Substitutions in an antibody Fv against a Leptospira PF04365 family protein

Target, a PF04365 family protein from Leptospira (possibly a single domain of it): MNLLEDVFKRNIRITLERRRHFEEDHPEMFGQDEKIAECLSQPDQVRISKADSSVELFYKLFEATPVGRKYLCAVIKNRGEDLFLVTAYFTDKVKEGVVLYG

Starting Fv, heavy and light variable domains: VH: EVQLVESGGGLVQPGGSLRLSCAASGFTSTYSFVHWVRQSPGKGLEWVARIFLPNGSTRYADSVKGRFTISADTSKNTAYLQMNSLRAEDTAIYYCSRPYPGSRDRLEYWGQGTLVTVSS VL: DIQMTQSPILLSASVGDRVTITCRASQDILDLLAWYQQRTNGSPRLLIYSADDLQSGVPSRFSGSRSGTDFTLTISSLQPEDIADYYCQQSFSGLFTFGAGTKVEIK

The site included an acidic, mostly helical stretch of the target from Glu24 to Glu28, which faced mainly the heavy chain, as did target Pro66 and Val67. The light chain lay over a strand carrying target Tyr89 and a loop carrying target Lys93 and Lys95. Numbering is sequential along each chain and follows no antibody scheme.

All structures and outcomes here were computed, with each verdict resting on a modelled interface and none on a measurement. Each mutant was made from, and compared with, the best design so far, called the baseline.

1. Light Leu30Val with light Asp53Asn was predicted to be strongly deleterious. Light Leu30, in CDR-L1, had rested against target Leu57 and Tyr89, while light Asp53, in CDR-L2, had formed salt bridges with target Lys93 and Lys95. The mutant could not be placed reliably on the target. The shorter hydrophobic side chain, the missing charge or both may have been responsible.

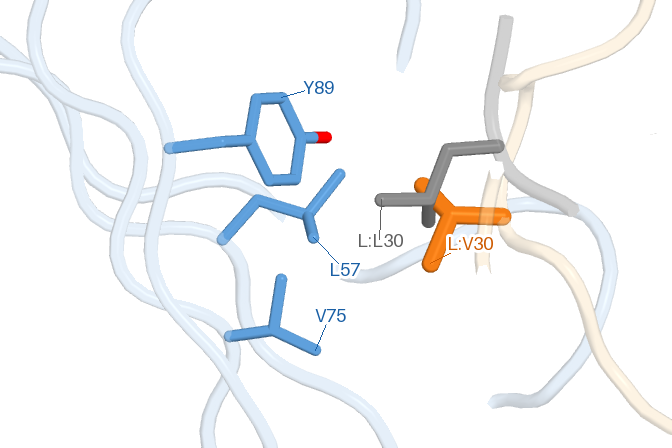
Light Leu30Val with target Leu57, Val75 and Tyr89; close-ups show the old side chain in gray, the new one in orange and target residues in blue. Here and below, any dashes link polar atoms that lie close in one sampled model; the text follows the consensus of the predictions, so the two can differ.

2. Light Leu30Glu was also predicted to be strongly deleterious. The modelled complex was too uncertain to give new contacts. Since the leucine had sat against target Leu57 and Tyr89, a likely explanation is that this largely nonpolar patch could not repay the cost of stripping water from a carboxylate.

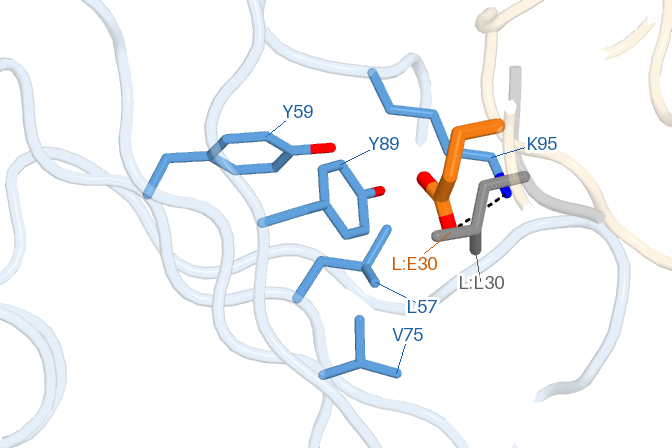
Light Leu30Glu with target Leu57, Tyr59, Val75, Tyr89 and Lys95.

3. For light Asp31Asn, the prediction was deleterious. The aspartate, in CDR-L1, had lain against target Lys95. Asparagine only grazed that lysine, and the backbone hydrogen bond from light Ser50 to it disappeared too. The two side chains are nearly the same size, which suggests that the negative charge helped hold the lysine in place.

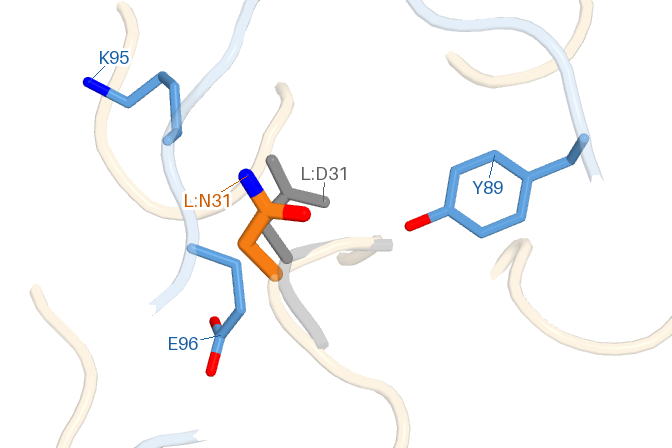
Light Asp31Asn with target Tyr89, Lys95 and Glu96.

4. Light Asp53Trp came out as strongly deleterious in the prediction. Tryptophan still touched target Lys93 but could not replace the salt bridges to Lys93 and Lys95. Light Asp31 picked up a salt bridge to target Lys95, and heavy Arg59 a hydrogen bond to the backbone of target Glu24, apparently without making up the loss. The starting design remained the baseline.

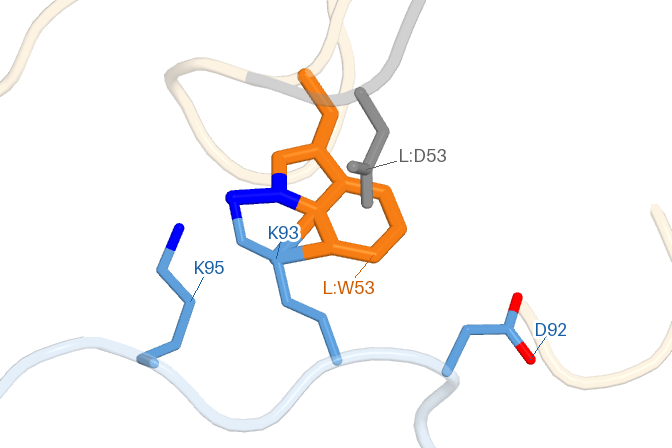
Light Asp53Trp with target Asp92, Lys93 and Lys95.

5. Together, heavy Arg104Ser and light Asp31Glu were predicted to be beneficial. The arginine, in CDR-H3, had hydrogen bonded to target His26 and the Asp25 backbone and lain against His26 and Glu28. Serine instead hydrogen bonded to target Glu28. Light Glu31 stayed against target Lys95 and, presumably through its extra methylene, reached a hydrogen bond with target Tyr89. Light Phe92 also settled against target Thr87. The credit could not be divided between the substitutions, and both entered the baseline.

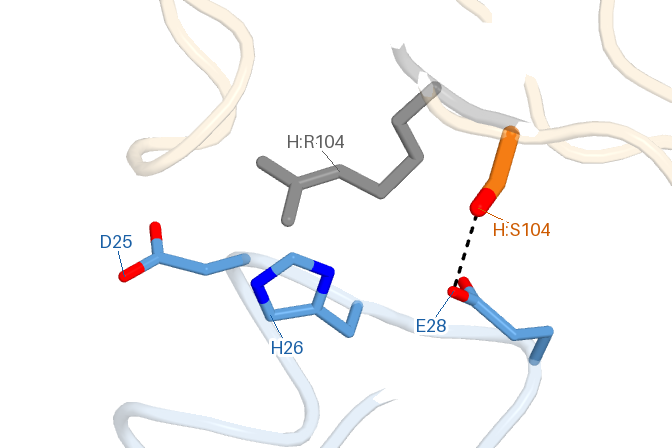
Heavy Arg104Ser with target Asp25, His26 and Glu28.

6. Light Glu31Ala was predicted to be deleterious. Alanine kept contact with target Lys95 but lost the hydrogen bond to target Tyr89. Taken with the asparagine result, this suggested that the position was best served by an acid, able to complement the lysine and, if long enough, reach the tyrosine.

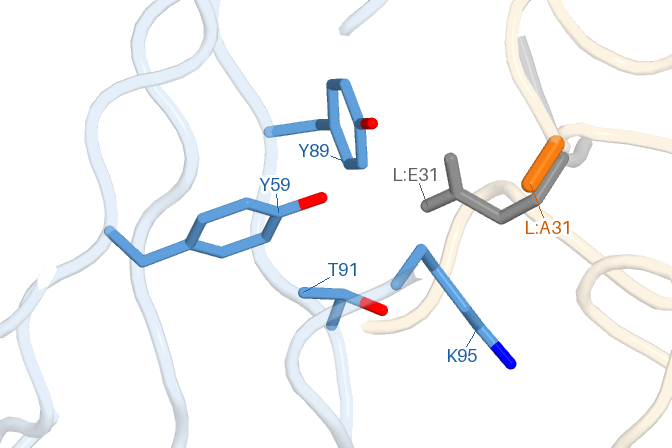
Light Glu31Ala with target Tyr59, Tyr89, Thr91 and Lys95.

7. A beneficial effect was predicted for heavy Phe33Leu. Both side chains at this CDR-H1 position packed against target Pro27, so the differences lay elsewhere. Hydrogen bonds appeared from heavy Ser103 to target Lys70, heavy Ser104 to target His26, and light framework Tyr49 to target Asp92. Heavy Arg50 lost contact with target Pro27, and light Phe92 with target Thr87. The smaller leucine may have let the Fv seat itself a little differently. This mutant became the baseline.

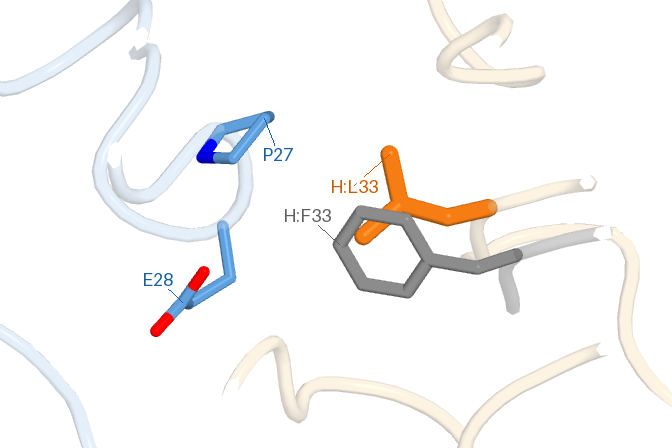
Heavy Phe33Leu with target Pro27 and Glu28.

8. Heavy Phe52Leu was predicted to be deleterious. The phenylalanine, in CDR-H2, had covered target Pro27 and Glu28, whereas leucine reached only the proline. Heavy Tyr31 also came away from target Pro66 and Val67, and heavy Arg59 lost its hydrogen bond to the backbone of target Glu24. A broad aromatic face here probably supported the neighbouring contacts as well as its own.

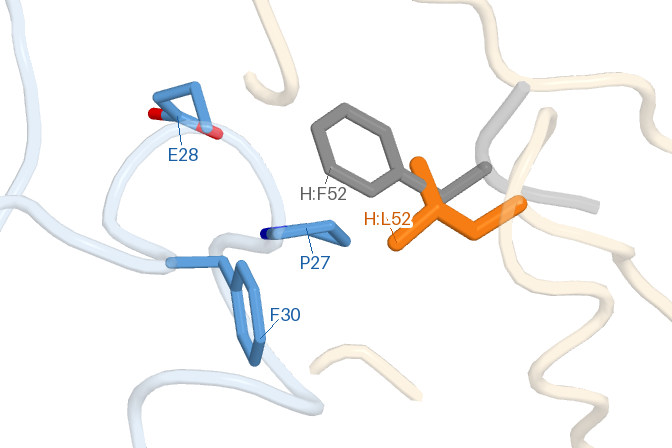
Heavy Phe52Leu with target Pro27, Glu28 and Phe30.

9. The pair light Ser91His and light Phe92Tyr, both in CDR-L3, was predicted to be neutral. Position 91 only brushed target His26 with either side chain, and position 92 kept its backbone hydrogen bond to that histidine. Heavy Ser104 traded its hydrogen bond to target His26 for packing against target Glu28, while heavy Tyr31 and Gly102 gained hydrogen bonds involving target Phe30 and Lys70, respectively. These shifts brought no clear net gain, and neither substitution was kept.

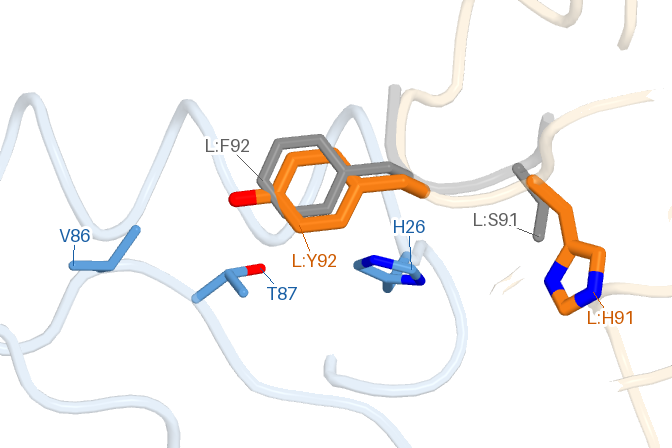
Light Phe92Tyr and light Ser91His with target His26, Val86 and Thr87.

10. Heavy Ser103Lys combined with light Phe92Ser was predicted to be strongly deleterious. No dependable binding arrangement emerged. Heavy Ser103, in CDR-H3, had hydrogen bonded to target Lys70, so a lysine there may have been repelled. Light Phe92 had bonded to target His26 through its backbone, but removing its ring could still have unsettled the loop. The two effects could not be separated.

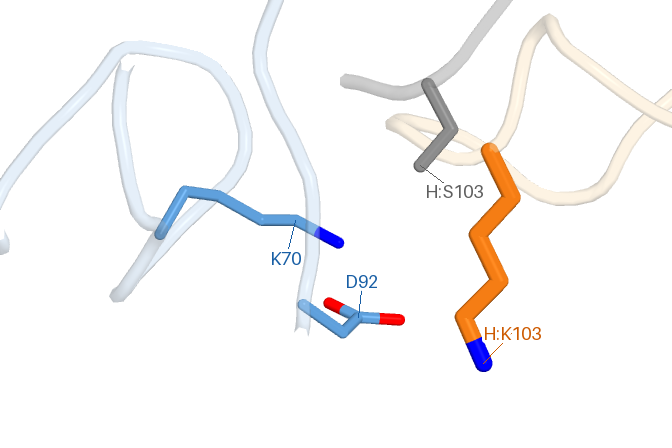
Heavy Ser103Lys with target Lys70 and Asp92.

11. Heavy Ser103Gln with light Ser93Tyr likewise drew a strongly deleterious prediction. Glutamine lost the hydrogen bond to target Lys70 and made only glancing contact with Lys70 and Glu28. Light Tyr93, like the serine before it, hardly met target Asp25. Both replacements of heavy Ser103 were consistent with a preference for a short polar side chain, though neither was tested alone.

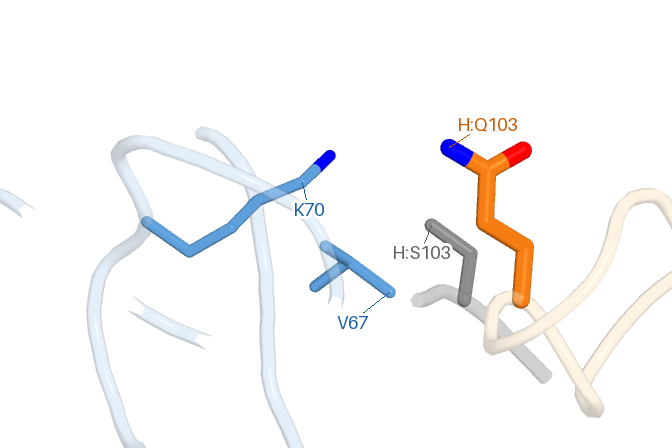
Heavy Ser103Gln with target Val67 and Lys70.

12. Reversing a CDR-L2 charge with light Asp52Lys was predicted to be deleterious. The salt bridge to target Lys95 gave way to a faint contact with target Glu96. Hydrogen bonds from light Ser50 to target Lys95 and from light Tyr49 to target Asp92 also went. A close approach of like charges, heavy Arg106 and target Lys70, was relieved, but that seemingly counted for less than the weakened hold on the lysine-bearing loop.

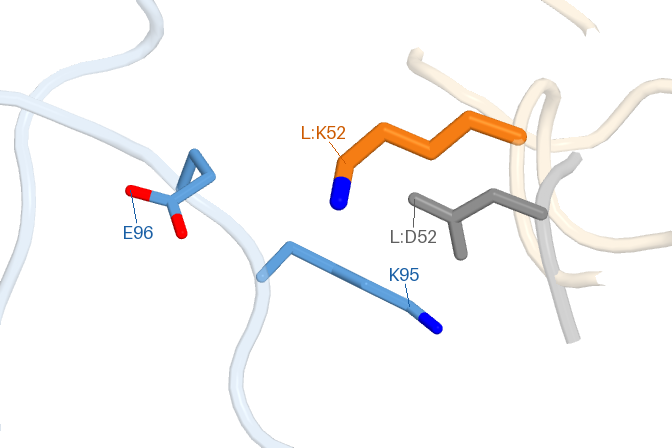
Light Asp52Lys with target Lys95 and Glu96.

13. The prediction for heavy Tyr31Val plus light Asp53Glu was deleterious. The tyrosine, in CDR-H1, had hydrogen bonded to the backbone of target Glu28 and packed against Pro66 and Val67, while valine made no lasting contact. Light Glu53 preserved the salt bridges to target Lys93 and Lys95, and heavy Arg50 regained contact with target Pro27. Losing the tyrosine was therefore the likelier cause, although it was not isolated.

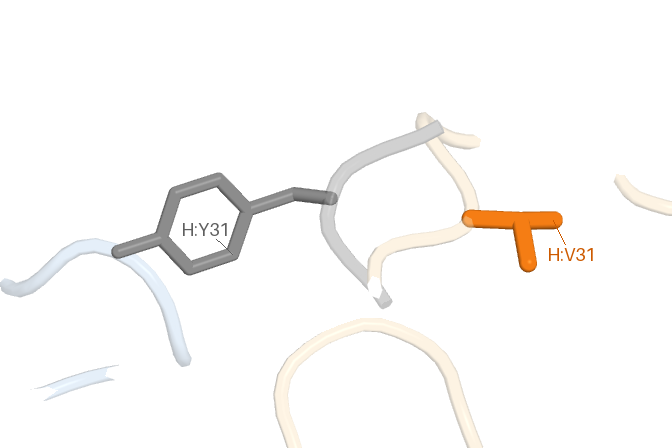
Heavy Tyr31Val, with the old binder laid onto the new pose and no target residue close enough to be drawn.

14. Heavy Phe52Tyr was predicted to be neutral. Tyrosine kept the packing against target Pro27 and Glu28 and extended it to target Phe30, which heavy Ser57 now touched too. However, heavy Tyr31 lost its hydrogen bond to the backbone of target Glu28. Given the leucine result, the ring seemed to be what mattered. The baseline kept phenylalanine.

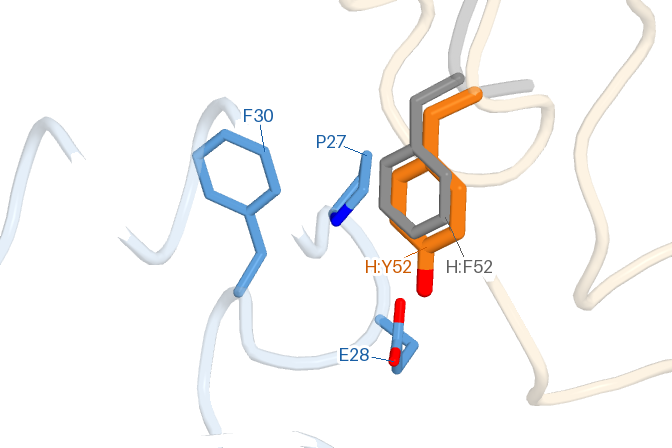
Heavy Phe52Tyr with target Pro27, Glu28 and Phe30.

15. Heavy Tyr31Trp and light Leu32Tyr together were predicted to be strongly deleterious. The model gave no trustworthy placement of the Fv. Both substitutions enlarged residues already in contact, heavy Tyr31 with target Glu28, Pro66 and Val67, and light Leu32 with target Tyr89. Crowding at either spot was plausible but could not be confirmed.

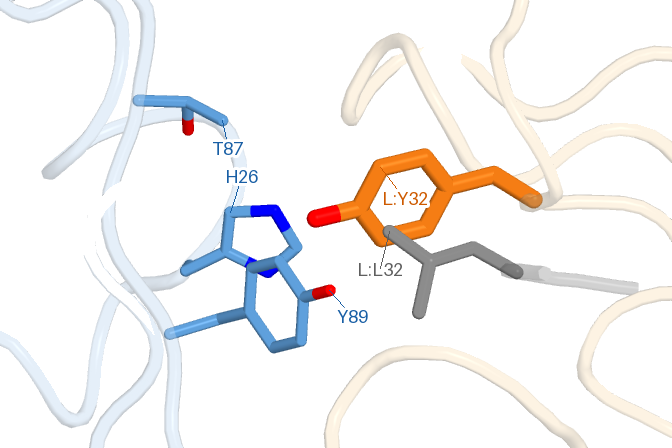
Light Leu32Tyr with target His26, Thr87 and Tyr89.

16. Light Leu30Glu, now on the updated baseline, was again predicted to be strongly deleterious. Leucine had packed against target Val75 and Tyr89, whereas glutamate merely skimmed them and target Ser49, Val55 and Leu57. Light Phe92 regained contact with target Thr87, but heavy Tyr31 lost its hydrogen bond to the backbone of target Glu28. The same result in two backgrounds supported the view that this patch disfavored a charge.

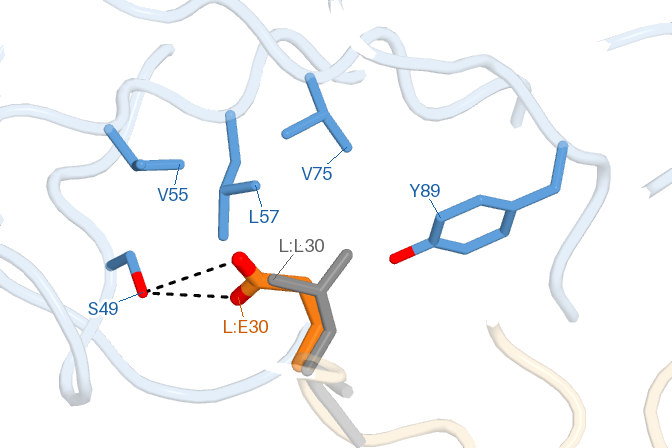
Light Leu30Glu with target Ser49, Val55, Leu57, Val75 and Tyr89.

The best design overall was mutant 7, carrying heavy Phe33Leu, heavy Arg104Ser and light Asp31Glu. It was predicted to be far better than the start, and its interface was modelled with confidence.

Final Fv: VH: EVQLVESGGGLVQPGGSLRLSCAASGFTSTYSLVHWVRQSPGKGLEWVARIFLPNGSTRYADSVKGRFTISADTSKNTAYLQMNSLRAEDTAIYYCSRPYPGSSDRLEYWGQGTLVTVSS VL: DIQMTQSPILLSASVGDRVTITCRASQDILELLAWYQQRTNGSPRLLIYSADDLQSGVPSRFSGSRSGTDFTLTISSLQPEDIADYYCQQSFSGLFTFGAGTKVEIK

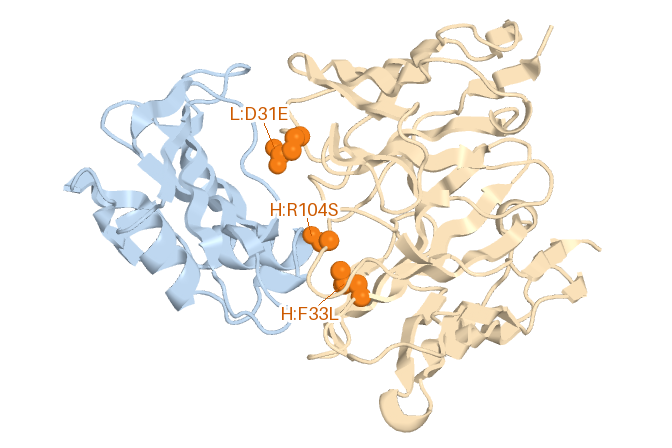
The whole final complex, with the target in pale blue, the binder in pale orange and the side chains that differ from the start as orange spheres.

On the light chain, the predictions favored a hydrophobic contact flanked by acids. Leucines at 30 and 32 covered target Tyr89, with the first also reaching Val75. Acids at 31, 52 and 53 faced the loop bearing target Lys93 and Lys95, and glutamate at 31 added a hydrogen bond to target Tyr89. Light 92 and 94 held target His26 and Asp25 through backbone hydrogen bonds.

On the heavy chain, they favored leucine at 33 and an aromatic ring at 52 around target Pro27. With less certainty, because these positions changed only in pairs, they favored tyrosine at 31 and serines at 103 and 104, the serines bonding to target Lys70, His26 and Glu28. Heavy Arg50, Arg59 and Arg106 engaged target Glu24, Asp25 and Asp92 but were never varied.

The changes to avoid, by these predictions, were a negative charge at light 30, loss or reversal of the acids at light 31, 52 and 53, and loss of the ring at heavy 52. Longer side chains at heavy 103, and added bulk at heavy 31 and light 32 together, also warranted caution.